# Covering the strand face and helix of a YdhG-like domain

## The surface under the binder

The binder covers two neighboring surfaces of the target, a YdhG-like domain-containing protein from Flavobacterium sp. One is a greasy strand face, with L5, L7, F8, L17 and P19 exposed and the loop residues H3 and S4 at its edge. The other is helical, where I59, I68 and I71 sit among the polar or charged E60, N64, D69, S72 and K75.

Target sequence: MGHSLYLFQKKKPFCYLAPNHKKGFLDVGFAKGFELKRNQEVLVDENRNTVKTLRYFSIEGIDNEVLIDVISEAKLLYS

The binder is a nanobody, numbered here sequentially along its chain.

Starting binder sequence: QVQLQESGGGLVQAGGSLRLSCKASGITDEDNLMTWYRQAPGKERELVALINYEGSGLTVDSVKGRFTISRDNVQNTVYLEMNNLKPEDTAVYYCNALVLENRASYWGQGTQVTVSS

Co-folded model of the target and the binder:
């Protein structure tokens, strides 16, 4: 069903990307999503307690500034 | 300066194969995500495949089993091997690099793939 590709910091997965071609979206998930200080208003938890995701339904709908800021902060949680 | 150049597109009959290349220059760190997208006429650009620096790749369901993404970090090049091509694979194929150290993403100019029936 779903397939994920991981980004690693110090051999720990901090971010995953999970495209869903059938439904036409990309999920960008963060293992320590509840610890992020910025951009919480656009992160969804889907009834989870550590992981949060950004869900993008089109390339044009991606806010690159937000995406990069969230990924960058998440990476720093593992430094 | 980060620059991406796609190559390897062309005209091929259905069932054929192509290998696309994305040569990256100006990327000096390991914190990057390389992605192939495609855009068919009259359609939105869609995700095809992704690969991290470590070489773990993922393809979307519509091309799974037919397309393979790989990279050569010595040559700074990402490849998309496309097999058993179908007319619906006809599109301009773009590579994208998300470079976390630069806090930016970059696009190539694209390469045309045309699959005739």
């Amino acid at each position: 069903m779903g397939h994920s590709l991981y980004l690693f910091q110090k051999k720990k997965p901090f971010c995953y990307l999970a495209p869903n071609h059938k439904k036409g979206f990309l999920d960008v998930g963060f293992a320590k999503g509840f610890e992020l200080k910025r951009n919480q208003e656009v992160l969804v938890d889907e009834n989870r307690n550590t992981v949060k995701t950004l869900r993008y339904f089109s390339i044009e709908g991606i806010d690159n500034e937000v995406l990069i800021d969230v990924i960058s902060e998440a990476k720093l949680l593992y430094s | 300066q980060v620059q991406l150049q796609e190559s390897g597109g062309g005209l091929v009959q259905a069932g054929g194969s192509l290998r696309l290349s994305c040569k990256a220059s100006g990327i000096t760190d390991e914190d990057n995500l390389m992605t192939w997208y495609r855009q068919a006429p009259g359609k939105e650009r869609e995700l095809v495949a992704l690969i991290n620096y470590e070489g773990s790749g993922l393809t979307v369901d519509s091309v799974k089993g037919r397309f393979t993404i790989s990279r050569d970090n010595v040559q700074n090049t990402v490849y998309l091997e496309m097999n058993n091509l179908k007319p619906e694979d006809t599109a301009v194929y773009y590579c994208n690099a998300l470079v976390l150290e630069n806090r930016a993403s970059y696009w190539g100019q694209g390469t045309q793939v045309t699959v005739s029936s």

In the starting model, CDR1 and CDR2 lay mostly over the strands. L33 packed on the target's L5, L7 and L17, and L58 on H3, S4, L5 and P19. N52 packed on L5 and its side chain hydrogen-bonded to the backbone of Y6. CDR3 faced the helices: L98 met I68, L100 met I71, and R103 packed on I68, paired with D69 and hydrogen-bonded to S72. D31 in CDR1 formed a salt bridge with the target's K75. In the framework, Y37 packed on I59, while E44 sat near E60, a like charge.

The structures and the binding outcomes below all came from computation, not from the bench, and whether any of these designs truly binds is unknown.

## Strand contacts and the charged rim

The first mutant combined N52M, L58F and R103M, with the starting design as the running best. The swaps replaced the asparagine that held Y6's backbone, the leucine over H3, S4, L5 and P19, and the arginine paired with D69. On the binder, this set gave predicted binding down versus the running best. The model settled on no trustworthy placement for the new side chains. Methionine can't replace arginine's charge or asparagine's hydrogen bond, which may have contributed, but the three effects can't be separated.

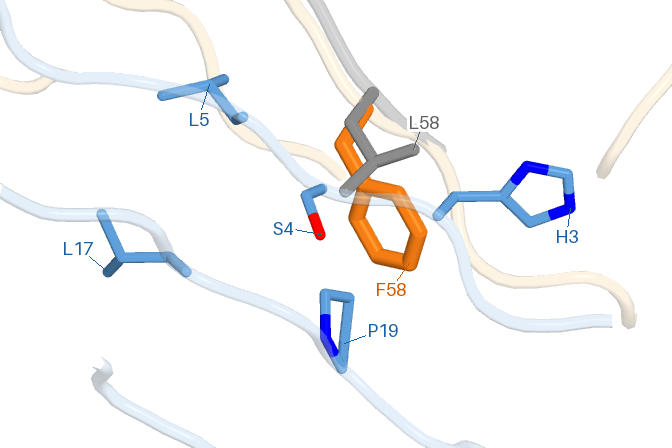
The L58F swap laid onto the earlier design's pose, with the old side chain in gray, the new one in orange and the target's H3, S4, L5, L17 and P19 in blue. In every panel, a dashed line is a polar contact in that particular model; some don't hold up in repeat predictions, and the text doesn't count them.

The next mutant carried D31E, L33Q and L50Y. D31 paired with the target's K75, L33 packed on L5, L7 and L17, and L50 made only light contact with L5, L17 and P19. The complex formed by the target and this binder was likely looser than with the running best, by prediction. Again no reliable new contacts could be read. D31E kept the negative charge, so the loss is hard to blame on charge there; L33Q put a polar group against greasy residues, a plausible but unproven cost.

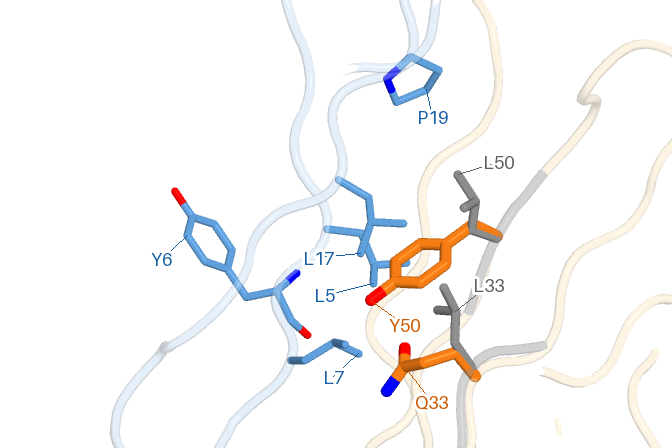
L33Q and L50Y laid onto the earlier design's pose, beside the target's L5, Y6, L7, L17 and P19.

## Residue 50, above L5 and L17

L50M came alone, at the CDR2 position where leucine had only brushed L5, L17 and P19. Versus the running best, L50M was predicted to bind better, and it was carried forward. M50 now packed properly on the target's L5 and L17, while L33 gave up its contact with L5. Methionine's longer, flexible side chain probably filled this greasy patch more fully.

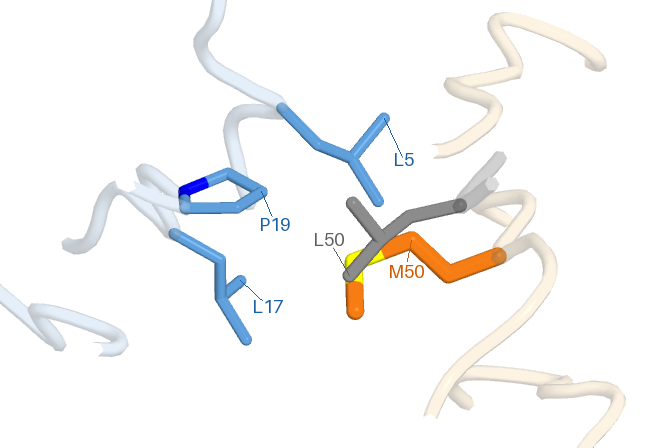
L50M against the target's L5, L17 and P19.

## The helical side and CDR3

D31N, L98Y and R103S came together in the next mutant. D31 still paired with K75, L98 packed on I68, and R103 packed on I68 and paired with D69, though it also sat near the target's R38, a like charge. When these swaps were introduced into the running best, predicted binding to the target was weakened severely. No dependable placement emerged for the new residues. The set removed both binder charges from their salt bridges and put a bulky, partly polar ring at 98, so several causes are possible.

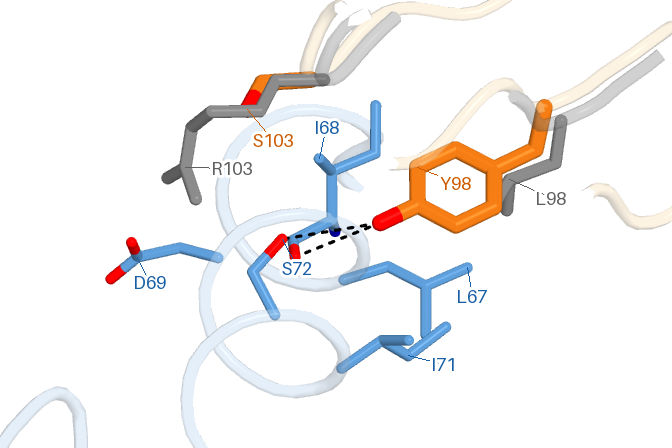
L98Y and R103S near the target's L67, I68, D69, I71 and S72.

The mutant with L33M, L100I and A104S made smaller changes. L33 packed on L17, L100 on I71, and A104 only grazed I68. The complex between the target and this variant was predicted to bind less tightly than the running best. The new contacts were not resolved with confidence. Two of the swaps kept a greasy side chain of similar size, so the contacts offer no clear explanation; shape may matter here more than greasiness alone.

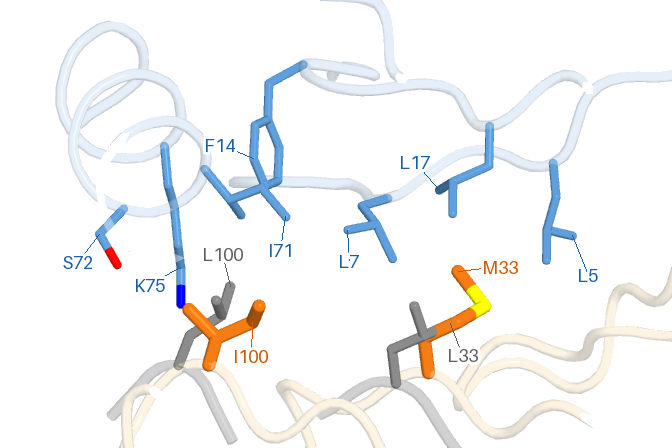
L33M and L100I among the target's L5, L7, F14, L17, I71, S72 and K75.

R103I and S105D followed as a pair. R103 had the contacts just described, with I68, D69 and nearby R38, and S105 lightly touched N64 and I68. Effect on affinity of R103I with S105D: strongly detrimental, by prediction. The model gave no placement worth trusting. Isoleucine could still offer grease to I68 but no charge to D69, and the new aspartate brought another negative charge to the same region, so either swap may have hurt.

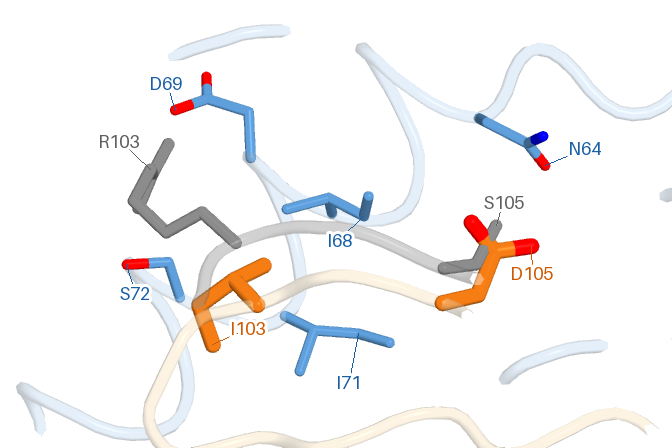
R103I and S105D near the target's N64, I68, D69, I71 and S72.

## CDR1 and CDR2 over the strands

D31Q, L33W and I51L were then combined. D31 held its salt bridge with K75, L33 packed on L17, and I51 made slight contact with L5. On the binder, the three swaps gave predicted binding far down versus the running best. No clear new contacts could be assigned. Tryptophan is much larger than leucine and may not have fitted over the strand face, but the lost charge at 31 changed at the same time.

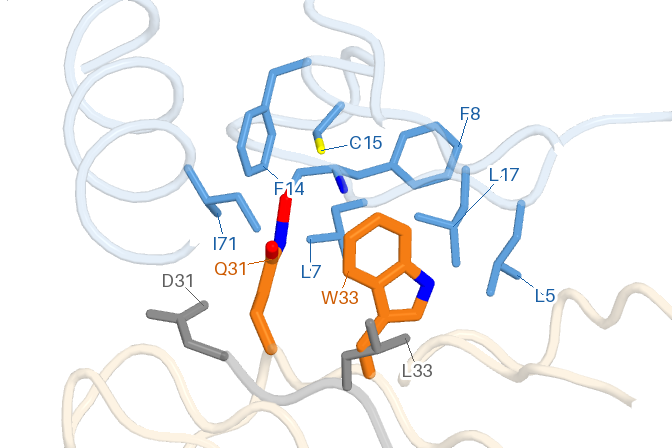
D31Q and L33W beside the target's L5, L7, F8, F14, C15, L17 and I71.

The mutant with M50L, S56G and G57T returned residue 50 to its original leucine. M50 had packed on L5 and L17, while S56 and G57 each only skimmed L5. The complex formed by the target and this binder was likely much looser than with the running best, according to the model. The new side chains had no dependable pose. The result is in line with the earlier gain from methionine at 50, yet the glycine and threonine swaps could also have disturbed the loop.

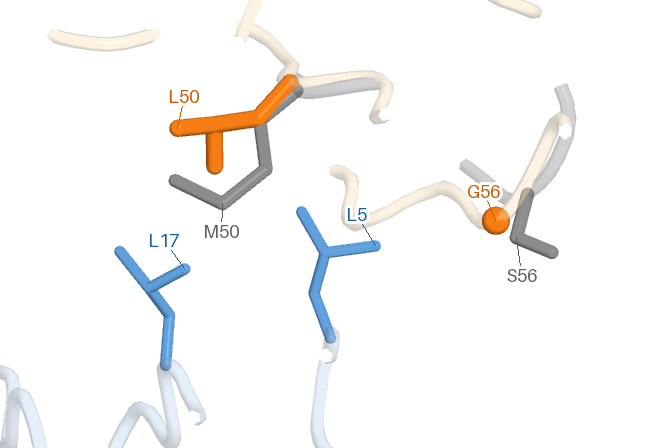
M50L and S56G over the target's L5 and L17.

## Residue 98 against I68

L98F was tried alone, at the CDR3 leucine packed on the target's I68. Versus the running best, L98F was predicted to bind much worse. Its contacts could not be placed with confidence. Because nothing else changed, the loss belongs to this swap: a greasy character was kept, so the larger, flat ring was probably too big for the space.

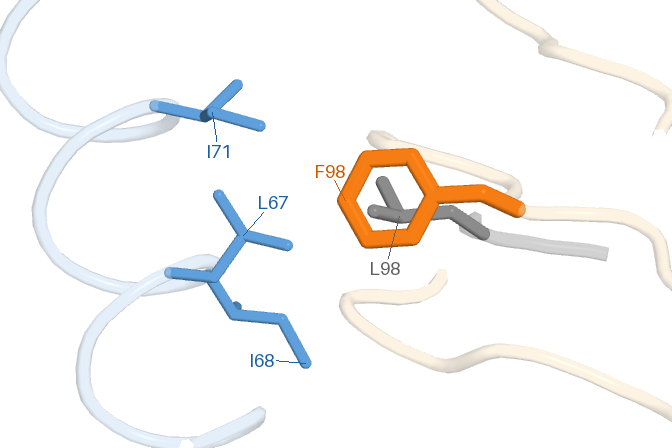
L98F beside the target's L67, I68 and I71.

## CDR2 between F8 and P19

S56M and L58I arrived together. S56 barely met L5, while L58 packed on H3, S4, L5 and P19. When the pair was introduced into the running best, predicted binding to the target improved, and both swaps were carried forward. M56 now packed on Y6 and F8, and I58 kept all four of leucine's contacts. L47 gained F25, while M50 lost L5 and V60 lost H21. New greasy contact from M56 is the likeliest source of the gain, though the swaps were not tested apart.

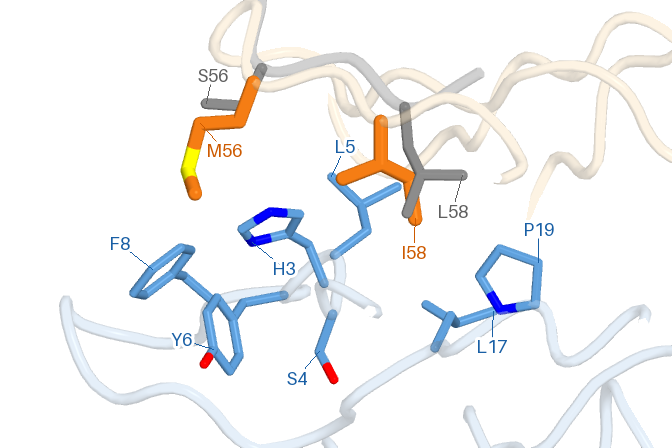
S56M and L58I among the target's H3, S4, L5, Y6, F8, L17 and P19.

D31Q, M50Y and M56F made up the next mutant. D31 paired with K75, M50 packed on L17, and M56 covered Y6 and F8. The complex between the target and this variant was predicted to bind far less tightly than the running best. No firm contacts were found for the replacements. Two flexible methionines had given way to rigid aromatic rings, which may have fitted the strand face poorly, but the share of each swap is unknown.

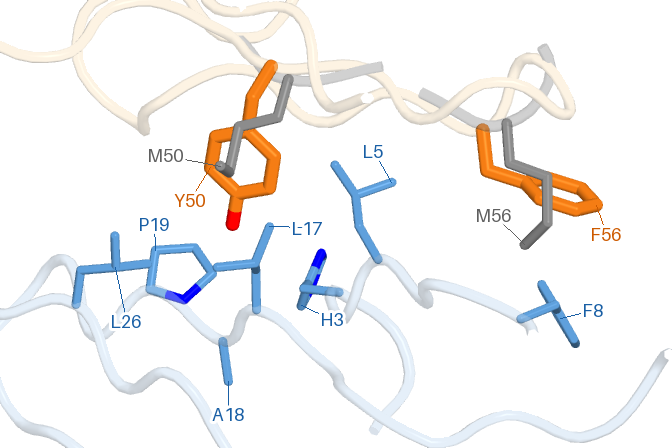
M50Y and M56F near the target's H3, L5, F8, L17, A18, P19 and L26.

L33V, N52G and A104T were combined next. L33 packed on L17, N52 packed on L5 and hydrogen-bonded to Y6's backbone, and A104 lightly touched I68. Effect on affinity of these three swaps: severely detrimental, as computed. The new pose was too uncertain to read. Glycine has no side chain with which to keep N52's hydrogen bond, a likely part of the loss, alongside the shorter valine at 33.

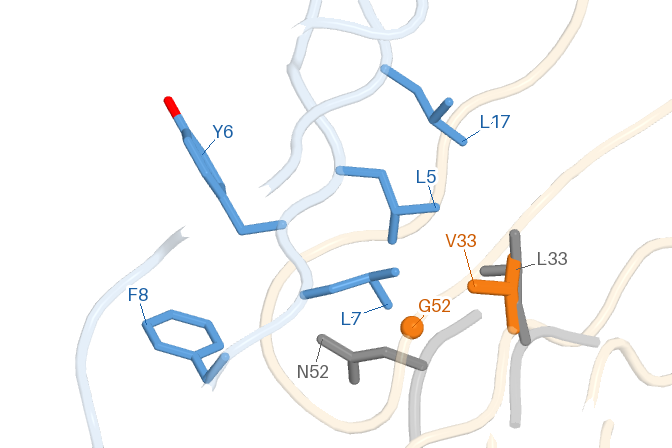
L33V and N52G near the target's L5, Y6, L7, F8 and L17.

M50L, I58L and A104S put the starting residues back at 50 and 58. M50 packed on L17, I58 on H3, S4, L5 and P19, and A104 touched I68 lightly. On the binder, this set gave predicted binding down versus the running best. This time the contacts could be read: L50 moved to L5 instead of L17, L58 kept all four of isoleucine's neighbors, S104 still only grazed I68, and L47 lost F25. The weaker coverage of L17 may have counted, but no swap was isolated.

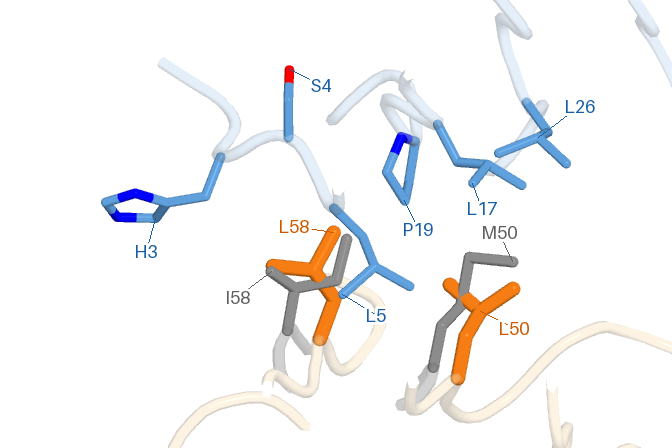
M50L and I58L beside the target's H3, S4, L5, L17, P19 and L26.

I58H then changed residue 58 alone, where isoleucine packed on H3, S4, L5 and P19. The complex formed by the target and the binder bearing I58H was likely much looser than with the running best, by prediction. H58 kept only P19; M50 regained L5, but L47 lost F25. Histidine is more polar than isoleucine and probably suited this greasy spot poorly.

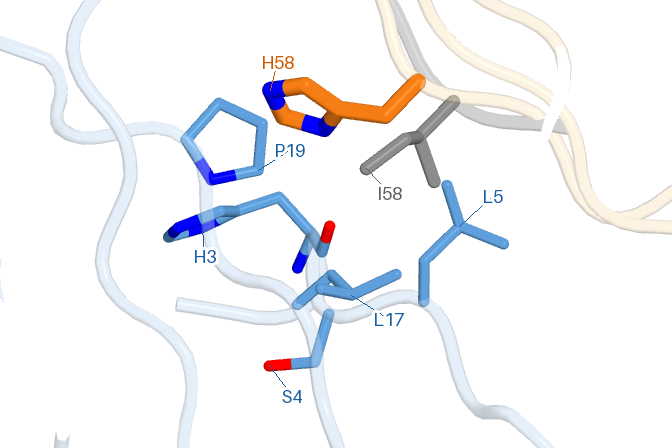
I58H beside the target's H3, S4, L5, L17 and P19.

## Back to the helix, and the outer edge of CDR1

L98N was a single swap at the leucine that now packed on both L67 and I68. Versus the running best, L98N was predicted to bind much worse. Asparagine's contacts were not resolved. It is close to leucine in size but polar, so the likely cost was putting a polar group against greasy neighbors.

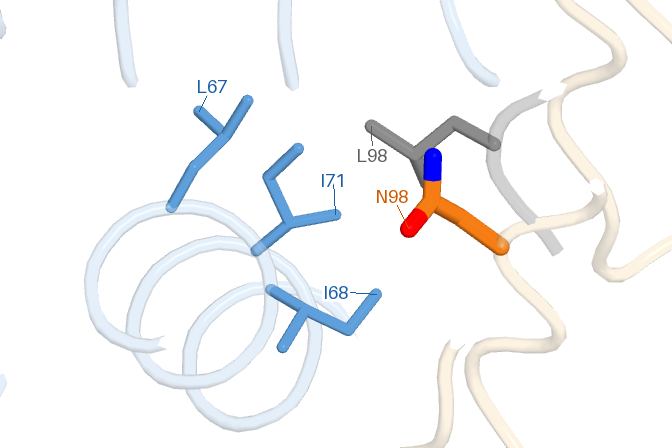
L98N near the target's L67, I68 and I71.

D31V, Y53F and A104M were made together. D31 held the salt bridge with K75, Y53 had no steady contact with the target, and A104 barely reached I68. When the three were introduced into the running best, predicted binding to the target improved, and all three were carried forward. V31 and F53 made no steady contact, and M104 still touched I68 only lightly. L33 gained L7, while R103 lost I68 and again sat near R38. These contacts don't explain the gain, which came despite a lost salt bridge.

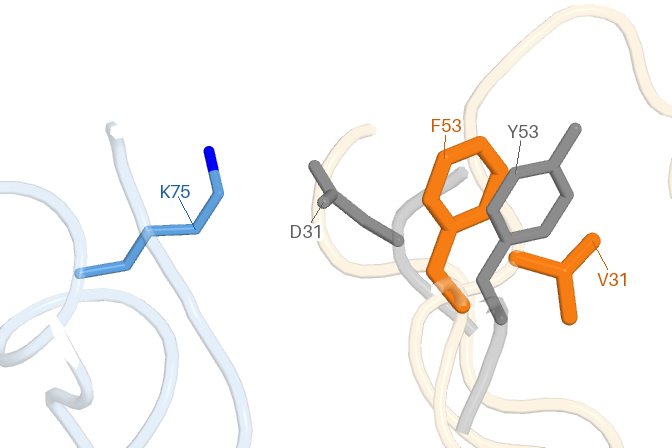
D31V and Y53F, with the target's K75.

## The finished design

The last mutant was the overall best, predicted to bind far better than the starting design. It carried D31V, L50M, Y53F, S56M, L58I and A104M. Confidence in its modelled interface was only moderate.

Final binder sequence: QVQLQESGGGLVQAGGSLRLSCKASGITDEVNLMTWYRQAPGKERELVAMINFEGMGITVDSVKGRFTISRDNVQNTVYLEMNNLKPEDTAVYYCNALVLENRMSYWGQGTQVTVSS

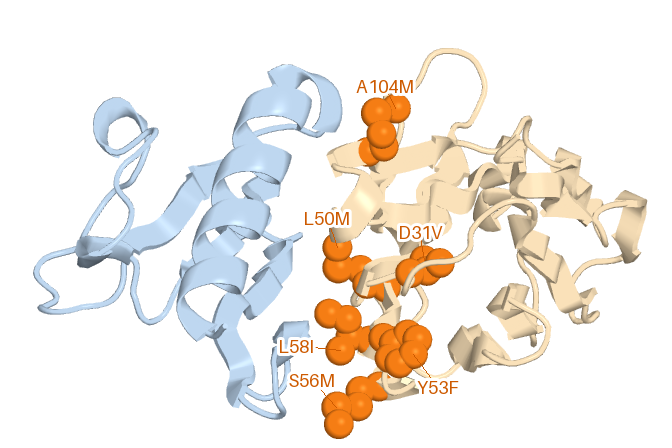
The whole final complex, with the target in pale blue, the binder in pale orange and the side chains that differ from the start as orange spheres.

## What this target wants from a binder

The predictions favor a greasy, closely fitted CDR2 over the target's strands. Methionine at 50 has the clearest support, since it helped alone and both sets that returned it to leucine lost ground. Methionine at 56 and isoleucine at 58 did well together, and histidine at 58 was costly by itself. N52 is best kept for its hydrogen bond to Y6's backbone; both sets that replaced it fared worse.

On the helical side, leucine at 98 is the firmest lesson: phenylalanine and asparagine each failed alone in the predictions, so the site appears to want a side chain both greasy and compact. R103 is worth keeping opposite D69, as every set that removed its charge lost predicted binding, though never in isolation. Leucine at 33 and at 100 also look best left alone, with the same caution.

Residue 31 is more open. Glutamate, asparagine and glutamine there all appeared in losing sets, but valine was part of a winning one, so the salt bridge with K75 seems dispensable. Whether valine itself helped, or F53 or M104 did, remains unsettled. What the predictions most clearly advise against is polar groups at 58 or 98, and a larger ring at 98.